# A nanobody against an EthD domain protein

The starting design is a 125-residue nanobody whose CDR2 and CDR3 loops rest on a mostly helical patch of the target, an EthD domain-containing protein from Rhodobacterales. Every structure and every effect on binding described here is computed, not measured.

Target sequence: MGSERQDVKRTSFLAAKDGIERDDFIAYWTGIHAPIAAKLPGLVHYSISILDGAQALRSPGGREVIGFATLGFASDADVGPAVGSPEGAAAARDLENFAEEVLRFEVQDTVLID

Starting nanobody: QVQLVESGGGSVQAGGSLRLSCAASGNTSSLKTVGWFRQGPGKEREGVASIMRIFGITYYTDSVKGRFTISQDNAKNTIYLQMNSLKPEDTAMYFCAGSTEFIDDVRRPEEYDYWGRGTQVTVSS

A model of the two together, with the target as the first chain:
Amino acid sequence: MGSERQDVKRTSFLAAKDGIERDDFIAYWTGIHAPIAAKLPGLVHYSISILDGAQALRSPGGREVIGFATLGFASDADVGPAVGSPEGAAAARDLENFAEEVLRFEVQDTVLID
Amino acid sequence: QVQLVESGGGSVQAGGSLRLSCAASGNTSSLKTVGWFRQGPGKEREGVASIMRIFGITYYTDSVKGRFTISQDNAKNTIYLQMNSLKPEDTAMYFCAGSTEFIDDVRRPEEYDYWGRGTQVTVSS
């Protein structure tokens, strides 16, 4: 029996800022922003999920939510230092260049298959 | 197919200003990043500044921060480099370069697909 691992995950749903087309948003997010965010100390998981075009989730301003990013840490204690680090500040500043954060959840999940 | 043509070079006294222009033509909608590079006598080509056109995000090499400004006029398909407080060390051939990809720095000329022929800037003391 393998041990069940419980990660603390932070999931952010993003829409593009006004004037940014979907394809440019995705290209910037995955190509420019993601490498910046990947430098957060203590990360054990990082993924970006692009919603299928049939999804109807929208920001308060009516813009399409394009996808969500999930950052994972081994424990709650790791989140604050990561977010408060210089790398966390750089990621937060860069997010303002292209995205509106529509929703953010912090969850604890049990990883059953890696 | 994109063509880039630089203009605005010339001679100026130290402390002076010049504005370089890079006129883009052809399939200009494909240009995601435009940069300025320079090559001084006996030196390798080095990056100066770049702009990600859709996002307006700019990068500058340390030696020009606070003195040079890259900007764009999308209606004219033109990218500008405003050079203030010029120093003799800024003397170089300046090249406009373009890429069909977003590029978050200006250090690697091999990432740029299109190049102009250059315009000379000479700063005398």

Numbering is sequential along each chain, not an antibody scheme. In CDR1, the binder's K32 forms a salt bridge with target D24. In CDR2, M52 lies against target Y28 and I32, I54 against D24, F55 against I20, Y28 and F98, and I57 against Y28 and N97. In CDR3, F102 covers target D24, A27, Y28 and I32, while D104 leans on I32.

Each step makes one or more substitutions in the baseline, the best design so far, and is judged against it.

## The loops around target Y28 and I32

Step 1 tests M52->Y, F55->Y and I57->Y together, and the predicted effect on binding is strongly unfavorable. All three original side chains touch target Y28, and the variant has no reliable placement on the target. Three tyrosines may crowd that ring, though no single one can be blamed.

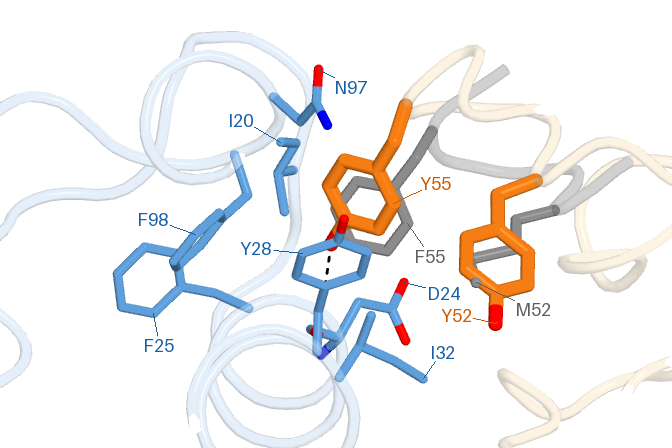
F55->Y and M52->Y near target I20, Y28, I32 and F98, with old side chains in gray, new ones in orange and target residues in blue. Dashes in these pictures mark polar contacts in a single prediction; the text follows the consensus of the predictions, so the two can differ.

With I103->T in step 2, predicted affinity falls far below the baseline. The binder's I103 only grazes target I32, yet with threonine there the complex cannot be placed with confidence. So light a contact does not explain the loss; perhaps a nonpolar side chain here helps shape CDR3.

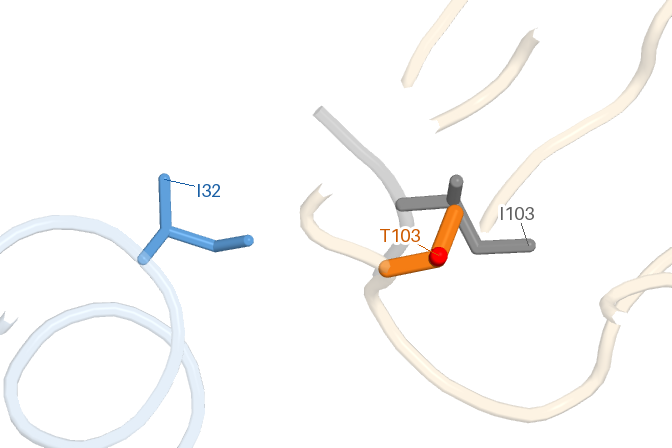
I103->T beside target I32.

Step 3 changes the binder by I57->V, and modelled binding is enhanced. Valine keeps both of isoleucine's partners, target Y28 and N97, with one carbon fewer, so the gain may reflect an easier fit in limited space. V57 joins the baseline, in which F55 also touches target D24.

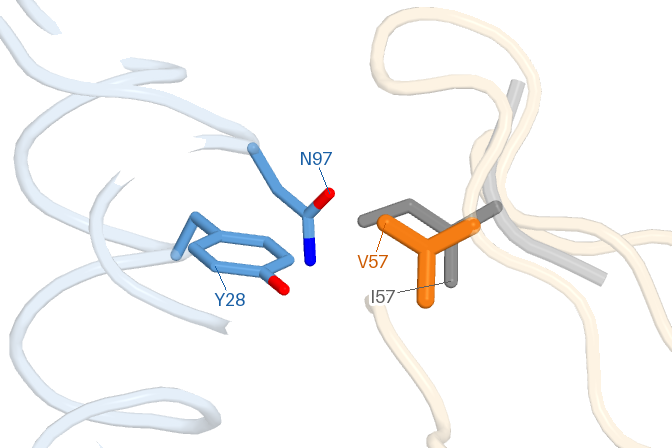
I57->V beside target Y28 and N97.

In step 4, the variant carrying I54->T, F55->D and I103->V has an estimated affinity far lower than the baseline's. No dependable pose remains. Aspartate replaces a ring that lay among target I20, Y28 and F98, and it brings negative charge near target D24. That is a plausible cause, but the other two substitutions may contribute.

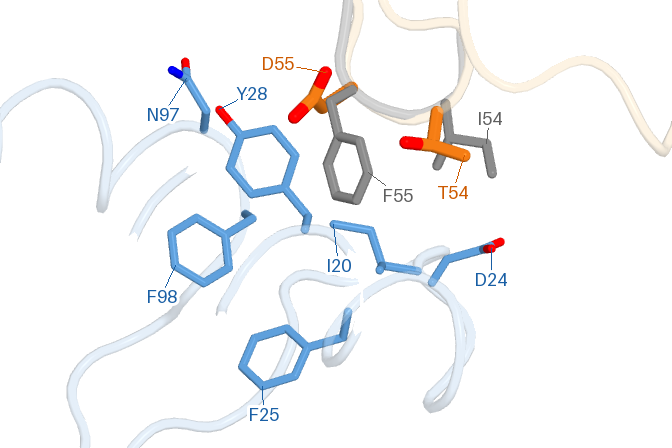
F55->D and I54->T, laid onto the earlier design's pose, near target I20, D24, Y28 and F98.

After I54->R, V57->H and F102->T in step 5, predicted affinity is sharply reduced. The old side chains touch target D24, A27, Y28, I32 and N97 between them, and the new ones find no settled arrangement. Arginine could in principle pair with D24, but any such benefit does not rescue a variant that makes three nonpolar contact residues polar.

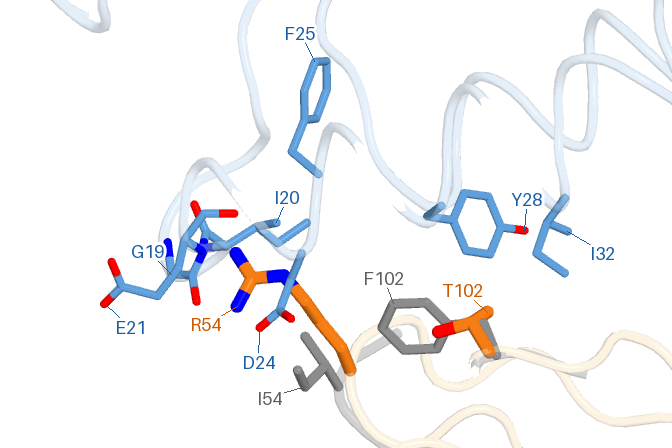
F102->T and I54->R, laid onto the earlier design's pose, near target I20, D24, Y28 and I32.

In step 6, the S99->A variant is predicted to bind about as well as the baseline. Neither side chain at this CDR3 position makes a steady contact with the target, which fits the indifference to losing a hydroxyl. The baseline keeps S99.

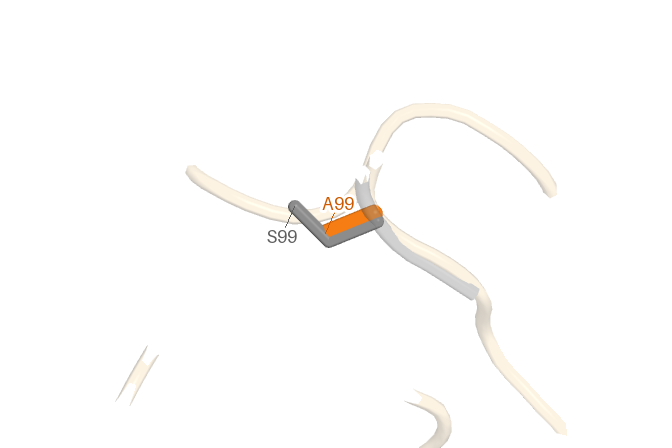
S99->A, with no target residue close enough to be drawn.

## CDR2 and the patch at target I20, Y28 and F98

Step 7 combines F55->A, I103->V and D104->E, and the computed verdict is heavily unfavorable. The variant has no convincing docked position. Alanine is too short to span the surface F55 covers, although the two CDR3 substitutions beside target I32 could also be responsible.

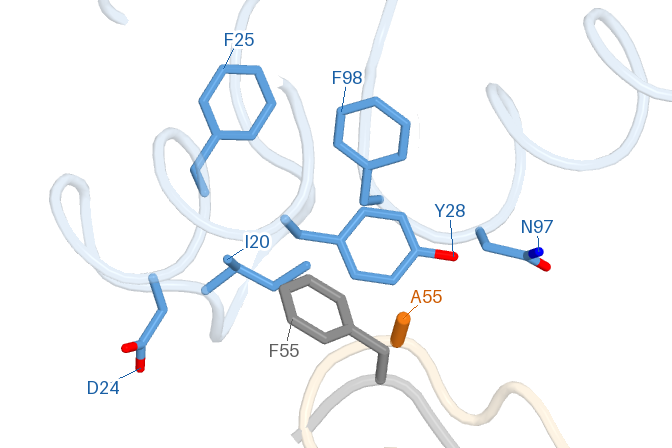
F55->A near target I20, D24, Y28 and F98.

Under F55->P in step 8, predicted affinity is diminished. Proline touches target Y28 and N97 but gives up I20, D24 and F98. The binder's I54 also loses target D24, and V57 loses Y28. Proline's small ring and constrained backbone seem to disturb the neighbors as well as shrinking the contact.

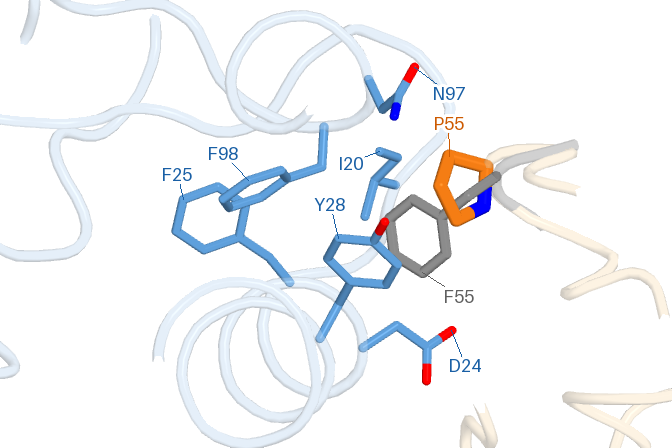
F55->P near target I20, D24, Y28, N97 and F98.

Step 9 introduces V57->F, and what follows is a severe impairment of modelled binding. Valine sits against target Y28 and N97, whereas phenylalanine leaves no trustworthy pose. Since valine also outperforms isoleucine, the likely reading is that this site has little room.

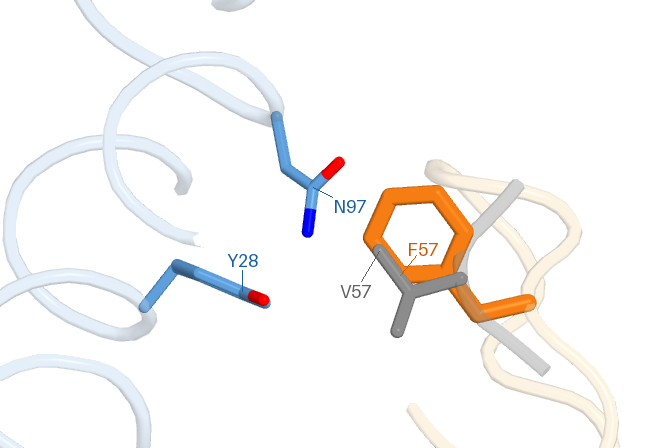
V57->F beside target Y28 and N97.

For step 10, with M52->L, V57->I and I103->L, affinity is estimated to be lower than the baseline's. Each new side chain keeps its predecessor's contacts: L52 with target Y28 and I32, I57 with Y28 and N97, and L103 faintly with I32. However, the binder's I54 loses target D24. Undoing step 3 may account for some of the drop, but the three effects cannot be separated.

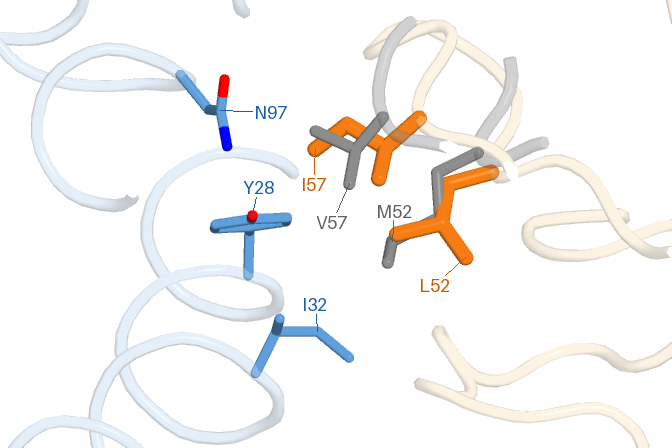
M52->L and V57->I near target Y28, I32 and N97.

Predicted affinity after F55->E, in step 11, is greatly reduced. The ring's contacts with target I20, D24, Y28 and F98 give way to no reliable pose at all. This time the acidic substitution stands alone. A carboxylate is probably costly to bury against this largely nonpolar patch, especially next to D24.

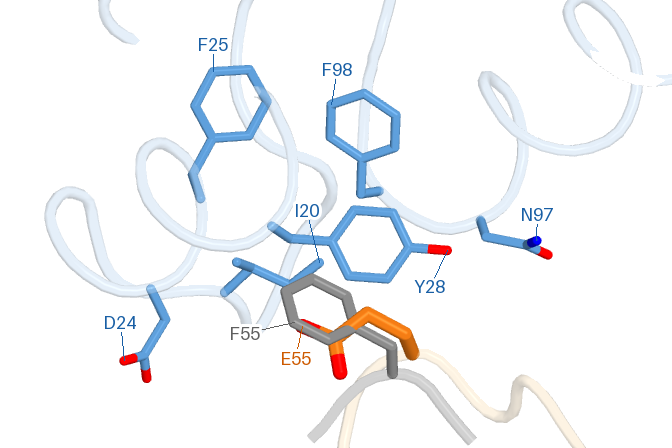
F55->E near target I20, D24, Y28 and F98.

Step 12 makes F55->I, V57->R and F102->Y, giving a variant expected to bind far worse than the baseline. Its position on the target is unresolved. Isoleucine lacks the flat face of F55, arginine is long for the site by target Y28 and N97, and tyrosine adds a hydroxyl to the ring lying on D24, A27 and I32. Any of these could matter.

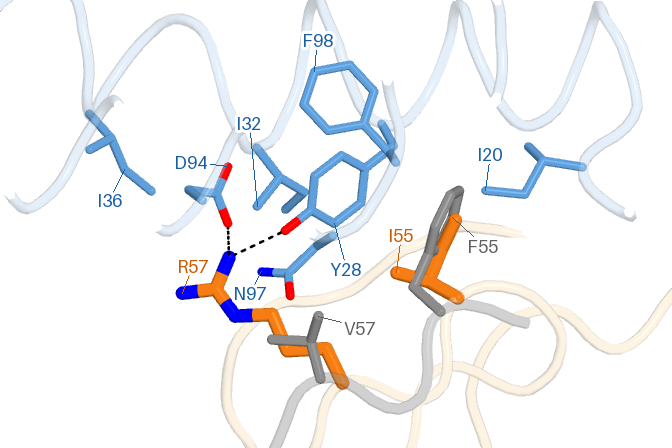
F55->I and V57->R near target I20, Y28, N97 and F98.

## The contacts with target D24 and I32, and nearby CDR3 positions

Step 13 evaluates M52->N, I54->V and E101->K, and the prediction is favorable. Asparagine only brushes target Y28, where methionine lay against both Y28 and I32. V54 keeps the contact with target D24, and position 101 makes no steady contact before or after. The contacts do not explain the gain, though they show that methionine's packing is dispensable in this combination. All three substitutions enter the baseline.

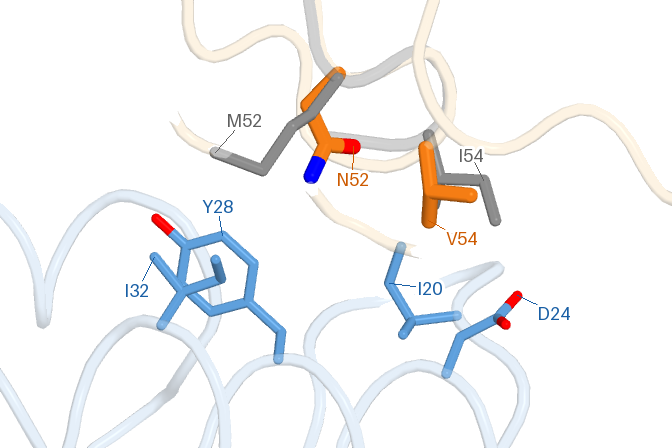
I54->V and M52->N near target I20, D24, Y28 and I32.

With N52->V, F55->V and D104->E in step 14, computed affinity drops steeply from the new baseline. No credible pose survives. Losing the F55 ring from target I20, Y28 and F98 fits the earlier steps, but the substitutions beside Y28 at position 52 and beside I32 at position 104 remain suspects too.

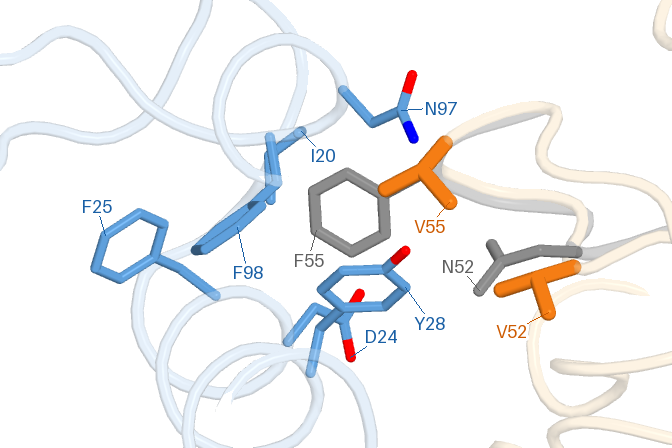
F55->V and N52->V near target I20, D24, Y28 and F98.

Step 15 alters the binder by V106->L, and predicted binding is enhanced. Neither residue touches the target steadily, so the contacts offer no explanation. The longer side chain might support the conformation of CDR3. L106 is carried forward.

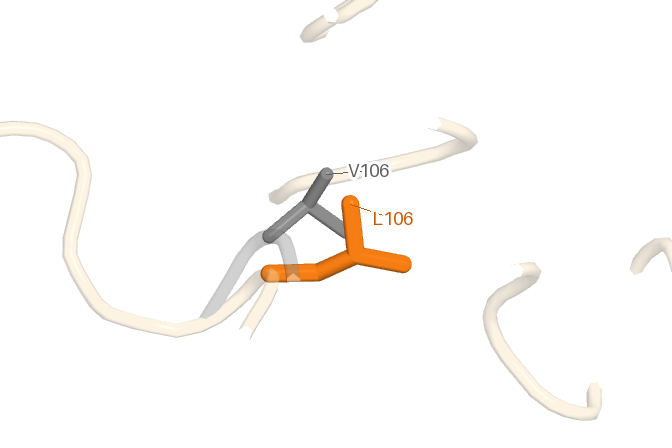
V106->L, with no target residue close enough to be drawn.

In step 16, the V54->S variant's affinity is estimated to be far below the baseline's. Serine still lies against target D24 and even adds a hydrogen bond to it. An exposed hydrogen bond must compete with water, and this one apparently fails to repay the loss of valine's branched, nonpolar bulk.

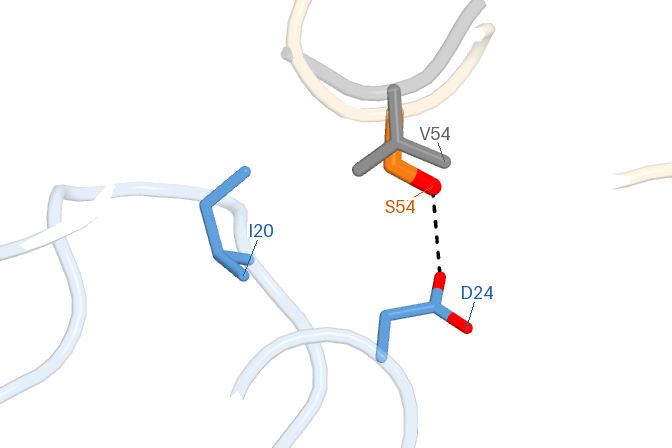
V54->S beside target I20 and D24.

After D104->I in step 17, predicted affinity is much reduced. Aspartate rests against target I32, and although isoleucine looks a natural partner for that residue, the variant cannot be docked with confidence. The contact alone does not explain this; aspartate may help set the shape of the loop or suit its partly exposed position.

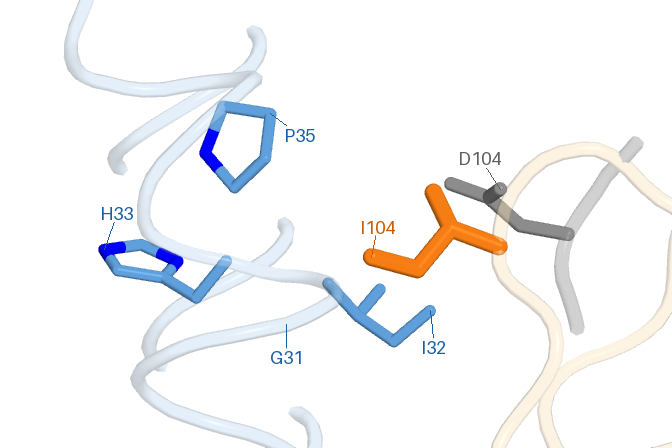
D104->I, laid onto the earlier design's pose, near target G31, I32, H33 and P35.

## What the target wants from a binder

The best design overall is the one from step 15, carrying M52->N, I54->V, I57->V, E101->K and V106->L. It is predicted to bind far better than the starting design, with an interface modelled at moderate confidence.

Final nanobody: QVQLVESGGGSVQAGGSLRLSCAASGNTSSLKTVGWFRQGPGKEREGVASINRVFGVTYYTDSVKGRFTISQDNAKNTIYLQMNSLKPEDTAMYFCAGSTKFIDDLRRPEEYDYWGRGTQVTVSS

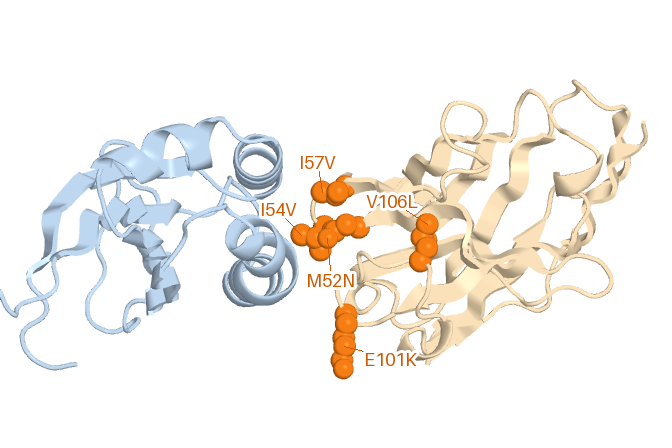
The final complex, with the target in pale blue, the binder in pale orange and the side chains that differ from the start as orange spheres.

The predictions favor a compact, mostly nonpolar CDR2 surface around target Y28. At binder position 55 they favor phenylalanine, spanning target I20, D24, Y28 and F98; every variant that replaces it fares worse, though only proline and glutamate are tested alone. Position 57 does best with a small branched side chain, valine, against target Y28 and N97. Position 54 suits valine or isoleucine against target D24.

The binder's F102 covers target D24, A27, Y28 and I32, and its K32 pairs with target D24. Both are worth keeping on structural grounds, although F102 changes only in combinations and K32 is never varied. In CDR3 the predictions also favor I103 over threonine, D104 over isoleucine and L106 over valine. N52 and K101 are supported only as a set with V54.

The changes to avoid, by these predictions, are an acid or proline at 55, a bulky ring at 57, a small polar residue at 54 or 103, and swapping D104 for a hydrophobic residue merely because its neighbor on the target is one.